One lysine on this target sits inside the Cys-X-X-Cys-His motif that c-type cytochromes use to hold heme. The target is a cytochrome c domain-containing protein from a Nitrospirota bacterium, and the binder is an antibody Fv, numbered sequentially along each chain. All structures and outcomes here were computed, with designs judged at the modelled interface, and none were measured.

Target: MKKLMFGLVLMLCFSFTASADDVKNGEAIFHKKCKACHRLTDGTKVGPGLLGVTKRRSMEWLHRWLQNPKGMIKSGDPIAVALKKKYKKTMRKLKEMQTEQNRKDIIAFLKQNDSAL

Starting design: VH: DVQLQESGPSLVKPSQTLSLTCSVTGDSITRDGWSWIRKFPGNRLEYMGYVDSTGYIDYNPSLKSRISITRDTSKNQYYLDLNSVTTEDTATYYCANFLPDYWGQGTLVTVSA VL: DIVLTQSPATLSVTPGNSVSLSCRASQSVDEILHWYQQKSHESPRLLIKAADELESGIPSRFSGSGSGTDFTLSINSVETEDFGMYFCQQADDEVETFGGGTKLEIK

Folding the sequences together gives this model.
């Protein structure tokens, strides 16, 4: 009786970890807000194809870019400036990307898209 | 270059299921998204739905209860099923890629008793 | 759904003259508006993507402009091959929609 209850308490203490990133939320945001301009393959639509993007860009860069693309271009970030020059259009600052968890979720979705690489 | 070709019946009876195939050549269907679009008599175009490169599917809400889009990557084909058709579903049906910048030739489907 | 209103419904023009076709969206679609041509018995052909980007292989007499709700397709010096239907499409919203079309015909 006492040993079984003690073991259950210890197992419950290890069950509380930080929330995992939600790939399904990232997928939903992509299809609602990003598919208009981006393919998930390497082919250009309005903007670049996103296949391999999580291998080409650091997580810090992706967070900054998703949060404020225009601000990164104005700051002179070399990658952001080159993207503007190549594609002519500026990526829209999205309300959904102002939440850190939403950025993590879309990056997790893009990582899943890149997993076959 | 990518080419798309619709195939299926040209005549379907009311209440039946309209089933169309789009055959894609020149690239793998896993490299893009693929749509069904129809043009009614009178030149009104309607976006019906699509399947993306990952297999994600989205439907026009007006059709959601009746439509199914699927794909077979081994055949390089994707499909439209439209259930419970009426004469108002008479249209030219196009398959197209995601933008779309490649269109099939279109196939006229008449729904008539 | 976002409604796209194209005007005029029919535009009669003598070859060699220039024309402008209008597409107005019921709410902003930013720059995510595409233009298509459809000639009799043909499939639609993409002319302009993202309001102003000319598609490869399309003659330079075609151009596009606009952002938000008001968009224009311009044809400088219309040629006989340009007659047919013109459609705009918004792809910014979850439910992509088309305009009702403008018929370009010989005067």
């Amino acid at each position: 009786m006492k040993k079984l209850m003690f073991g259950l308490v210890l197992m419950l203490c290890f069950s509380f970890t930080a929330s995992a990133d939600d790939v399904k939320n990232g997928e939903a945001i992509f299809h609602k807000k990003c598919k208009a301009c981006h393919r998930l393959t390497d082919g250009t639509k309005v903007g670049p194809g996103l296949l391999g993007v999580t291998k080409r860009r650091s997580m810090e860069w992706l967070h900054r870019w998703l949060q404020n693309p225009k601000g990164m271009i104005k700051s002179g970030d070399p990658i952001a400036v080159a993207l503007k020059k190549k594609y002519k259009k500026t990526m829209r600052k999205l309300k959904e990307m102002q939440t850190e968890q939403n950025r993590k979720d879309i990056i997790a979705f893009l990582k899943q898209n890149d997993s076959a690489l | 270059d990518v080419q798309l070709q619709e195939s299926g019946p040209s005549l379907v009876k009311p209440s039946q299921t309209l089933s169309l195939t789009c055959s894609v050549t020149g690239d793998s269907i896993t490299r893009d998204g693929w749509s069904w679009i129809r043009k009614f008599p009178g030149n009104r175009l309607e976006y019906m739905g699509y399947v993306d490169s990952t297999g994600y599917i989205d439907y026009n809400p007006s059709l959601k209860s009746r439509i199914s889009i699927t794909r077979d990557t081994s055949k390089n084909q994707y499909y439209l099923d439209l259930n419970s058709v009426t004469t108002e579903d008479t249209a030219t049906y196009y398959c197209a890629n995601f933008l779309p910048d490649y269109w099939g030739q279109g196939t006229l489907v008449t729904v008539s008793a | 759904d976002i409604v796209l209103t194209q005007s005029p419904a029919t535009l009669s023009v003598t070859p060699g003259n220039s024309v402008s076709l209008s597409c107005r969206a019921s709410q902003s679609v930013d720059e995510i508006l595409h233009w298509y041509q459809q000639k009799s018995h043909e499939s639609p052909r993409l002319l302009i993507k993202a309001a102003d980007e000319l598609e490869s292989g399309i003659p330079s007499r075609f151009s596009g402009s606009g952002s938000g709700t008001d968009f224009t397709l311009s044809i400088n010096s219309v040629e006989t091959e340009d007659f047919g239907m013109y459609f705009c499409q918004q792809a910014d919203d979850e439910v992509e929609t088309f305009g009702g079309g403008t018929k370009l015909e010989i005067k």

That lysine, Lys35, shared a positively charged surface with the target's Arg39, Lys45, Lys89 and Arg92. The starting antibody, our first lead, met this surface largely with acidic side chains, while two heavy-chain tyrosines lay against the target's His31.

## Design 1: heavy-chain Tyr56

The replacement Tyr56→Phe was predicted to destabilize the complex severely. In CDR-H2, the tyrosine had rested against the target's Glu27 and His31, but with phenylalanine the antibody could not be placed reliably. Only a hydroxyl was removed, and the old contacts do not explain so large an effect.

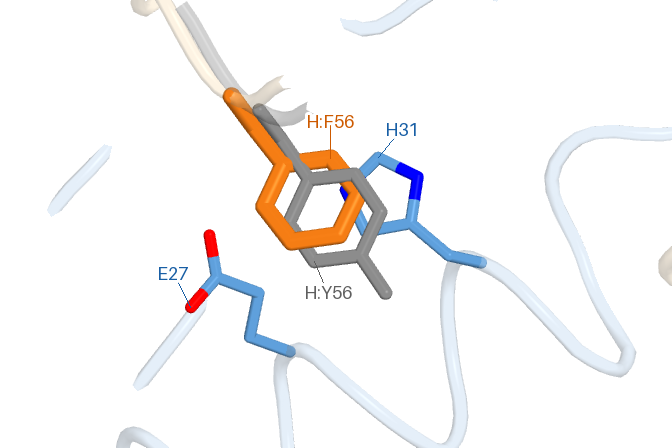
Heavy-chain Tyr56→Phe near target Glu27 and His31, with the old side chain gray, the new one orange and the target's residues blue. Dashes in these pictures mark polar contacts in a single prediction; a bond that most other predictions lack is treated as absent in the text.

## Design 2: heavy-chain Ser53

With Ser53→Tyr, also in CDR-H2, the antibody was predicted to bind far worse. The serine had only grazed the target's Leu40 and Thr41, and the tyrosine version had no dependable binding position. There may have been too little room for a ring.

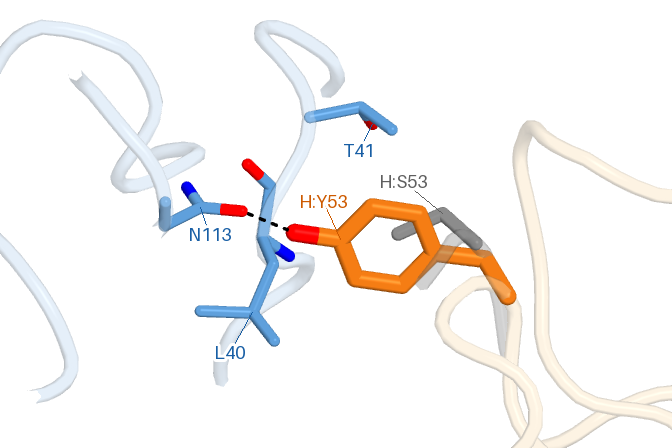
Heavy-chain Ser53→Tyr near target Leu40, Thr41 and Asn113.

## Design 3: heavy-chain Gly33 and light-chain Ala91

Together, heavy-chain Gly33→Glu and light-chain Ala91→Gly were predicted to stabilize the complex, and this design became the current lead. The CDR-H1 glycine had made no lasting contact, whereas glutamate formed a salt bridge with the target's Lys45, against which heavy-chain Phe98 no longer packed. Light-chain position 91 just brushed the target's Ala36 either way. The new charge pair is the likelier cause, though neither replacement was tested alone.

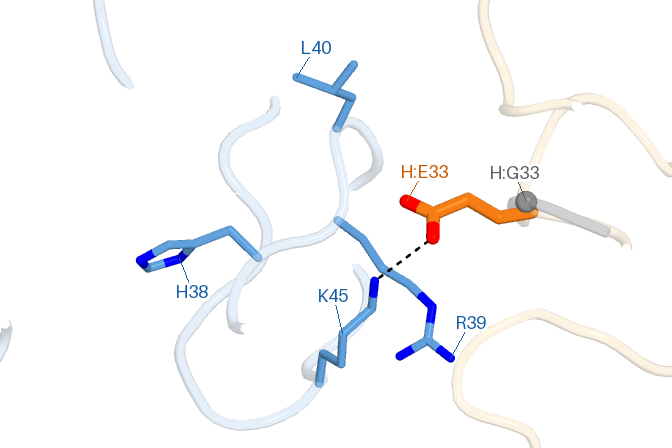
Heavy-chain Gly33→Glu near target Arg39 and Lys45.

## Design 4: heavy-chain Glu33 and Asp101

Pairing Glu33→Gly with Asp101→Ala gave a design predicted to bind worse than the current lead. Glu33 had formed a salt bridge with the target's Lys45, and Asp101, in CDR-H3, another with its Arg39. Both vanished, suggesting that at least one of these acids was valuable.

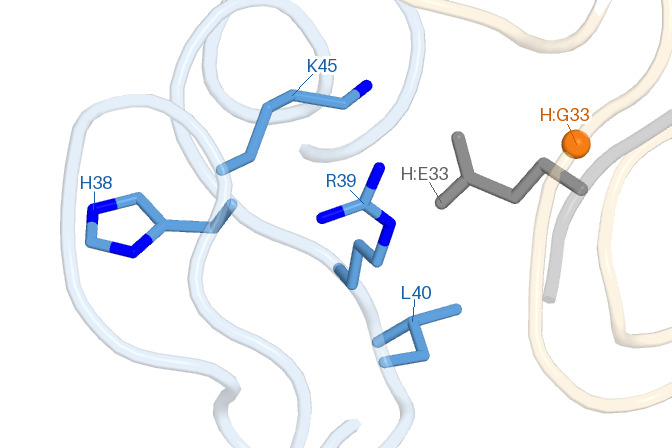
Heavy-chain Glu33→Gly near target Arg39 and Lys45.

## Design 5: light-chain Lys49

Lys49→Gln was predicted to destabilize the complex greatly. This framework lysine had hydrogen-bonded to the backbone of the target's Lys45, and without it the binding position became uncertain. Glutamine can also donate hydrogen bonds, but perhaps lacked the necessary reach or charge.

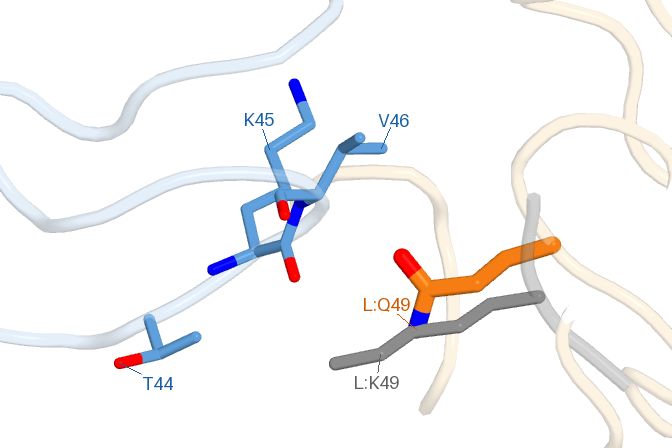
Light-chain Lys49→Gln near target Thr44, Lys45 and Val46.

## Design 6: heavy-chain Asp52

Asp52→Asn left predicted binding about the same, and was not kept. The CDR-H2 aspartate had hydrogen-bonded to the target's His31, while asparagine merely skimmed its Leu40. Heavy-chain Tyr50 picked up a hydrogen bond to His31, which may have compensated.

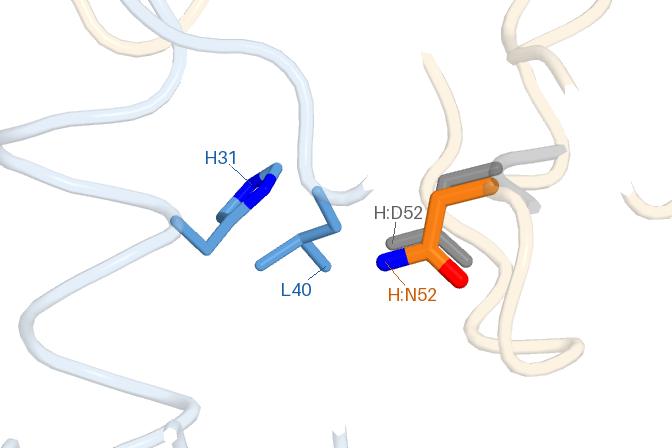
Heavy-chain Asp52→Asn near target His31 and Leu40.

## Design 7: heavy-chain Tyr56 and light-chain Glu96

The design with heavy-chain Tyr56→Arg and light-chain Glu96→Asp was predicted to bind worse. Arginine lay against the target's Glu27 and His31 as tyrosine had. In CDR-L3, however, aspartate lost the glutamate's salt bridge to the target's Lys35. Being one carbon shorter, it probably fell short, although the arginine may share the blame.

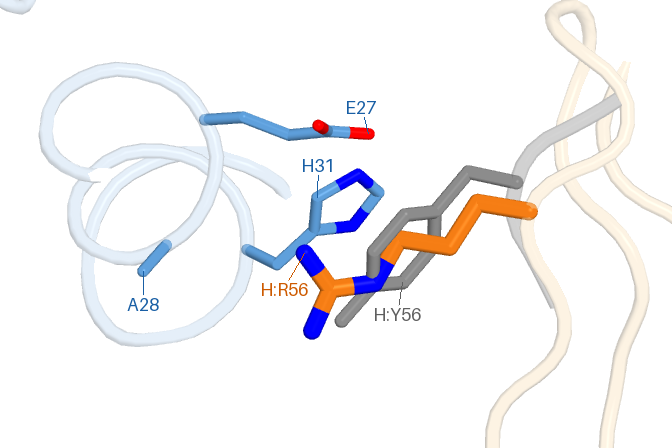
Heavy-chain Tyr56→Arg near target Glu27 and His31.

## Design 8: heavy-chain Tyr56 and light-chain Ile32

Heavy-chain Tyr56→Phe, now with light-chain Ile32→Thr, was predicted to destabilize the complex. The antibody docked differently: heavy-chain position 56 moved from the target's Glu27 and His31 to its Gly71, and light-chain position 32 from its Cys37 to its Arg92. Neither design containing Phe56 held the original arrangement, hinting that the tyrosine helped set it.

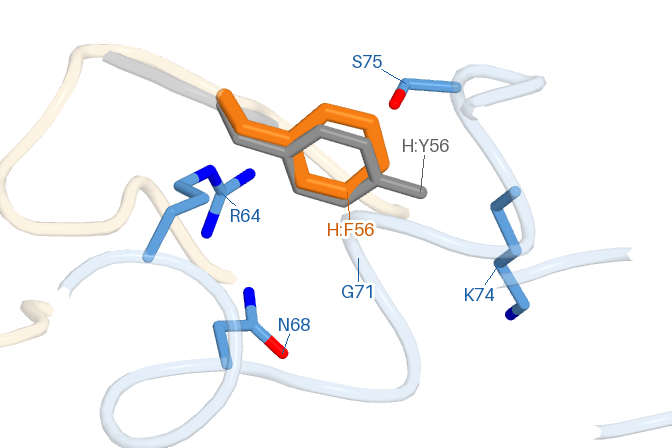
Heavy-chain Tyr56→Phe near target Asn68, Gly71 and Lys74, with the old binder laid onto the new pose.

## Design 9: heavy-chain Phe98

Phe98→Gly was predicted to bind better and became the current lead. The CDR-H3 ring had made only glancing contact with the target's Lys35, Arg39 and Lys45, and glycine stayed loosely near the last two. Heavy-chain Glu33 gained a second salt bridge, to Lys35. A bulky aromatic group may have been obstructing these charged side chains while contributing little itself.

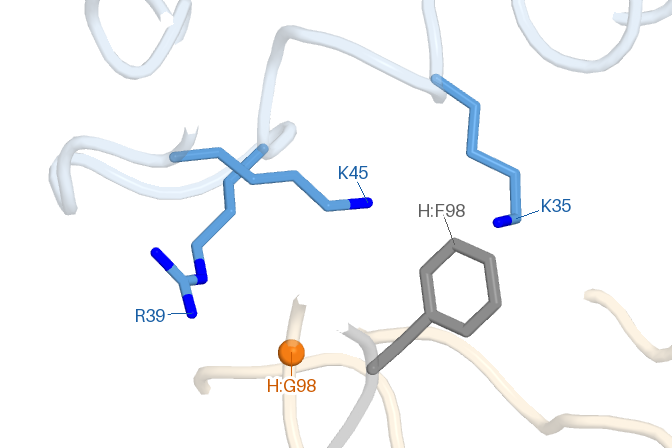
Heavy-chain Phe98→Gly near target Lys35, Arg39 and Lys45.

## Design 10: heavy-chain Arg31 and light-chain Asp52

Combining heavy-chain Arg31→Leu with light-chain Asp52→Gln was predicted to destabilize the complex. Leucine kept the hydrogen bond to the target's Thr41, which was made through the binder's backbone. Neutral glutamine, though, gave up a CDR-L2 salt bridge to the target's Lys89. That loss is the more visible explanation, but it was not isolated.

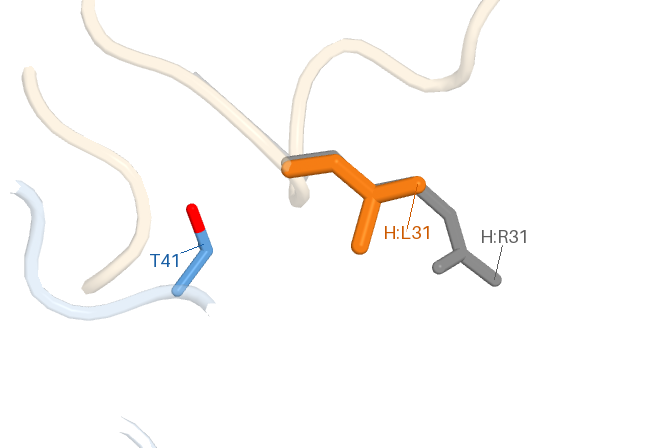
Heavy-chain Arg31→Leu near target Thr41.

## Design 11: light-chain Glu96

Reversing a charge with Glu96→Arg was predicted to make binding far worse. The glutamate's salt bridge to the target's Lys35 disappeared, and arginine put a positive charge close to its Lys45. Heavy-chain Tyr50 and Asp52 also shifted from the target's His31 toward Lys35. Repulsion and the lost bridge plausibly unsettled the whole region.

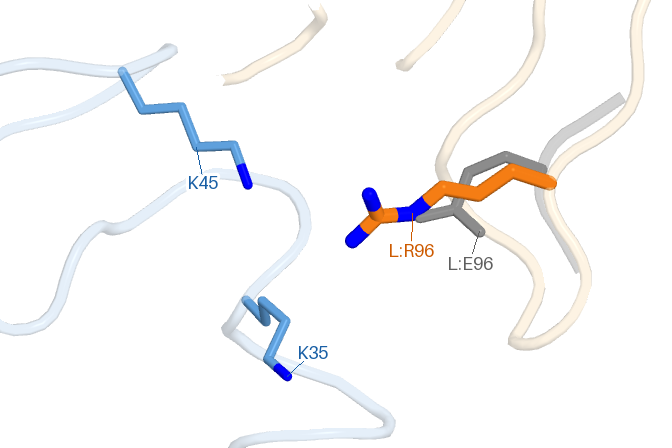
Light-chain Glu96→Arg near target Lys35 and Lys45.

## Design 12: heavy-chain Tyr50 and light-chain Glu53

With heavy-chain Tyr50→Val and light-chain Glu53→Arg, the antibody was predicted to bind worse. The small valine lost the tyrosine's packing against the target's His31 and Lys35. Arginine exchanged a salt bridge to the target's Lys89 for hydrogen bonds to the backbone of its Val46 and Tyr87. Either the missing ring or the added positive charge could have been responsible.

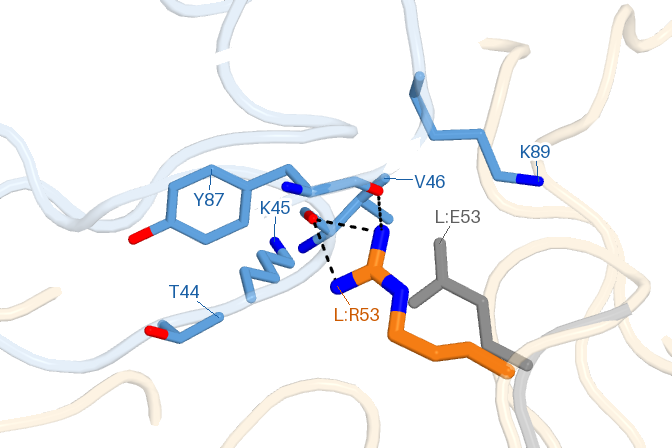
Light-chain Glu53→Arg near target Val46, Tyr87 and Lys89.

## Design 13: heavy-chain Asp32

Asp32→Asn made little difference to predicted stability, so the current lead stood. In CDR-H1, a salt bridge to the target's Arg39 became a hydrogen bond, and the backbone of heavy-chain Gly98 added another to that arginine. Neutral partners seemed sufficient here, even though heavy-chain Glu33 also lost its bridge to the target's Lys35.

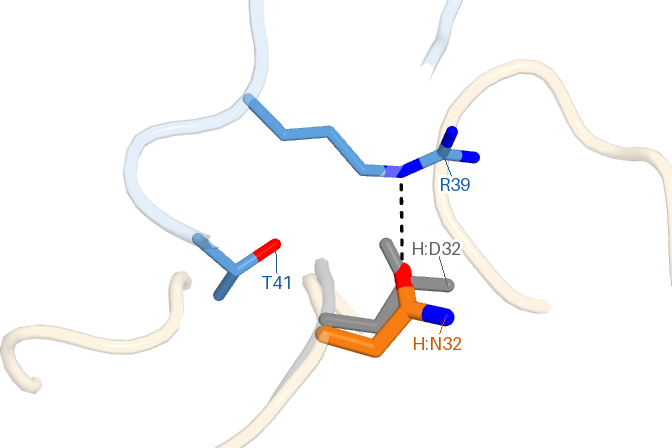
Heavy-chain Asp32→Asn near target Arg39 and Thr41.

## Design 14: light-chain Glu53

Glu53→Leu was predicted to stabilize the complex, making this the current lead. The CDR-L2 glutamate had formed a salt bridge with the target's Lys89. Leucine packed against that lysine instead, and light-chain Glu31 took up a bridge to it, while light-chain Ile32 lost its packing against the target's Cys37. Lysine has a long hydrocarbon stem beneath its charged tip, and matching both parts may have been better than crowding it with acids.

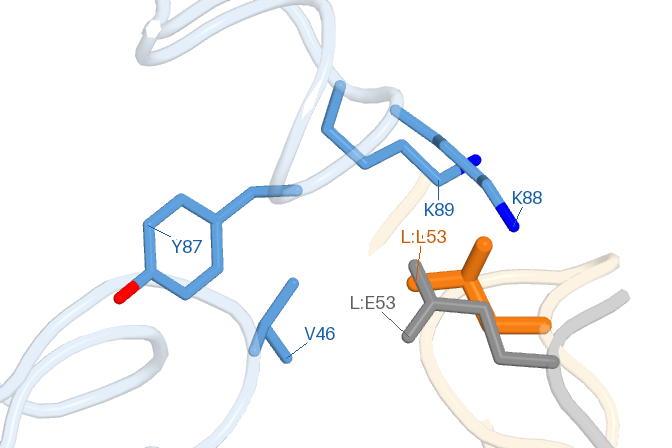
Light-chain Glu53→Leu near target Val46, Tyr87 and Lys89.

## Design 15: light-chain Glu94

Predicted binding was essentially unchanged by Glu94→Asp, which was not carried forward. The CDR-L3 glutamate had only brushed the target's Lys32, and aspartate sat more snugly against it. Neither formed a salt bridge, which may be why length mattered little.

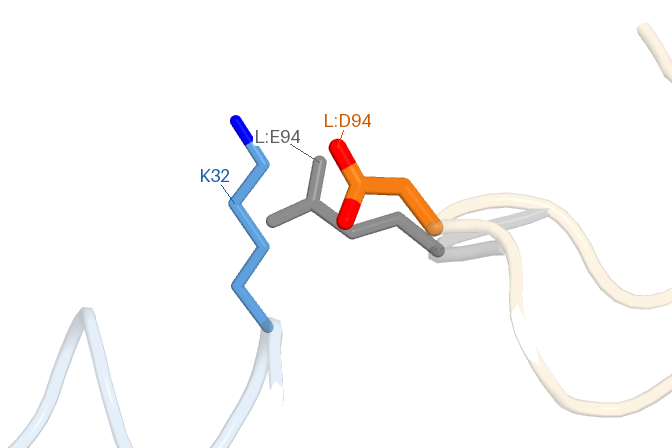
Light-chain Glu94→Asp near target Lys32.

## Design 16: heavy-chain Gly98 and light-chain Val95

Heavy-chain Gly98→Leu with light-chain Val95→Leu was predicted to bind about as well as the current lead, which stayed. Unlike glycine, Leu98 packed against the target's Lys35, and its backbone hydrogen-bonded to the target's Arg39. Heavy-chain Glu33 switched a bridge from Lys35 to Arg39, and heavy-chain Leu99 lost its packing against the target's Lys45. Light-chain position 95 stayed clear of the target. Gains and losses apparently balanced.

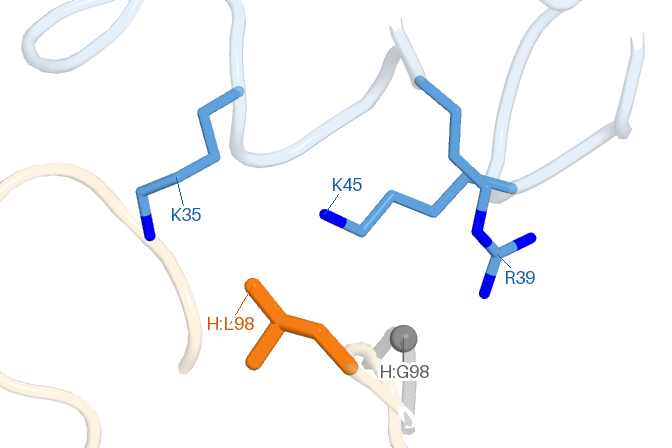
Heavy-chain Gly98→Leu near target Lys35, Arg39 and Lys45.

## Design 17: heavy-chain Thr30 and Arg31

Thr30→Lys and Arg31→Gln together had no clear effect on predicted stability and were not kept. Position 30 remained at the fringe of the target's Thr41. Glutamine preserved the backbone hydrogen bond to Thr41 but lost arginine's salt bridge to the target's Asp42. That bridge seemed dispensable, although a new one between light-chain Glu94 and the target's Lys32 may have offset it.

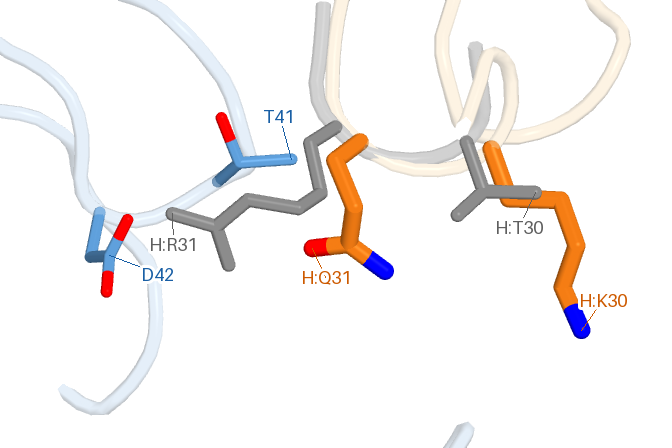
Heavy-chain Arg31→Gln and Thr30→Lys near target Thr41 and Asp42.

## Design 18: heavy-chain Tyr56 and Gly98

Tyr56→Met with Gly98→Asp was predicted to bind worse. Methionine retained the contacts with the target's Glu27 and His31, and aspartate formed salt bridges with its Lys35, Arg39 and Lys45. Yet heavy-chain Glu33 lost its bridge to Lys45, and light-chain Asp92 its bridge to the target's Arg92. The new acid may have competed with existing ones, or methionine may have been a poor substitute for the ring.

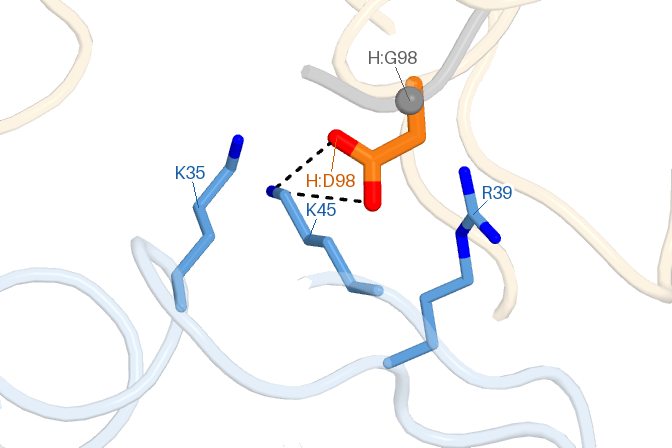
Heavy-chain Gly98→Asp near target Lys35, Arg39 and Lys45.

## What the target wants

The best overall was design 14, which carried heavy-chain Gly33→Glu and Phe98→Gly with light-chain Ala91→Gly and Glu53→Leu. It was predicted to bind far better than the start, with a confidently modelled interface.

Final design: VH: DVQLQESGPSLVKPSQTLSLTCSVTGDSITRDEWSWIRKFPGNRLEYMGYVDSTGYIDYNPSLKSRISITRDTSKNQYYLDLNSVTTEDTATYYCANGLPDYWGQGTLVTVSA VL: DIVLTQSPATLSVTPGNSVSLSCRASQSVDEILHWYQQKSHESPRLLIKAADLLESGIPSRFSGSGSGTDFTLSINSVETEDFGMYFCQQGDDEVETFGGGTKLEIK

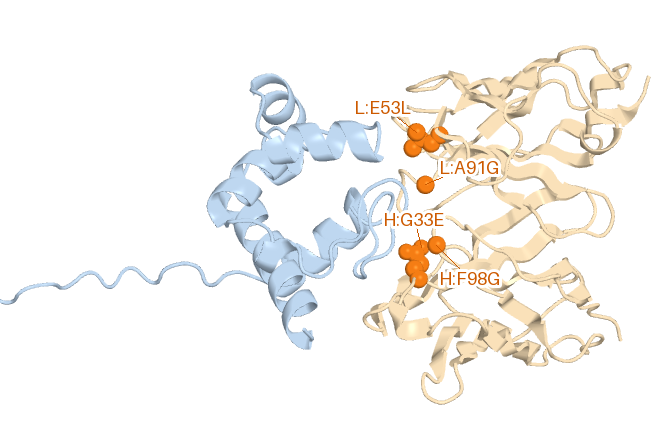
The final complex, with the target pale blue, the binder pale orange and side chains that differ from the start as orange spheres.

The predictions favor well-placed acids facing this basic surface: heavy-chain Glu33 and light-chain Glu96 at the target's Lys35 and Lys45, heavy-chain Asp101 at its Arg39, and light-chain Asp30 and Asp92 at its Arg92, though those last two were never varied. For the target's Lys89, they favor light-chain Glu31 and Asp52 for charge, with Leu53 for nonpolar packing.

They also favor keeping heavy-chain Tyr50 and Tyr56 against the target's His31, and light-chain Lys49 at the backbone of its Lys45. Heavy-chain position 98 suited glycine and appeared to tolerate leucine, while heavy-chain positions 32 and 52 each accepted asparagine.

The things to avoid, in these models, are a positive charge at light-chain position 96, tyrosine at heavy-chain position 53, and phenylalanine at heavy-chain positions 56 or 98. Extra salt bridges are no guarantee of better predicted binding, especially where the target's charges already have partners.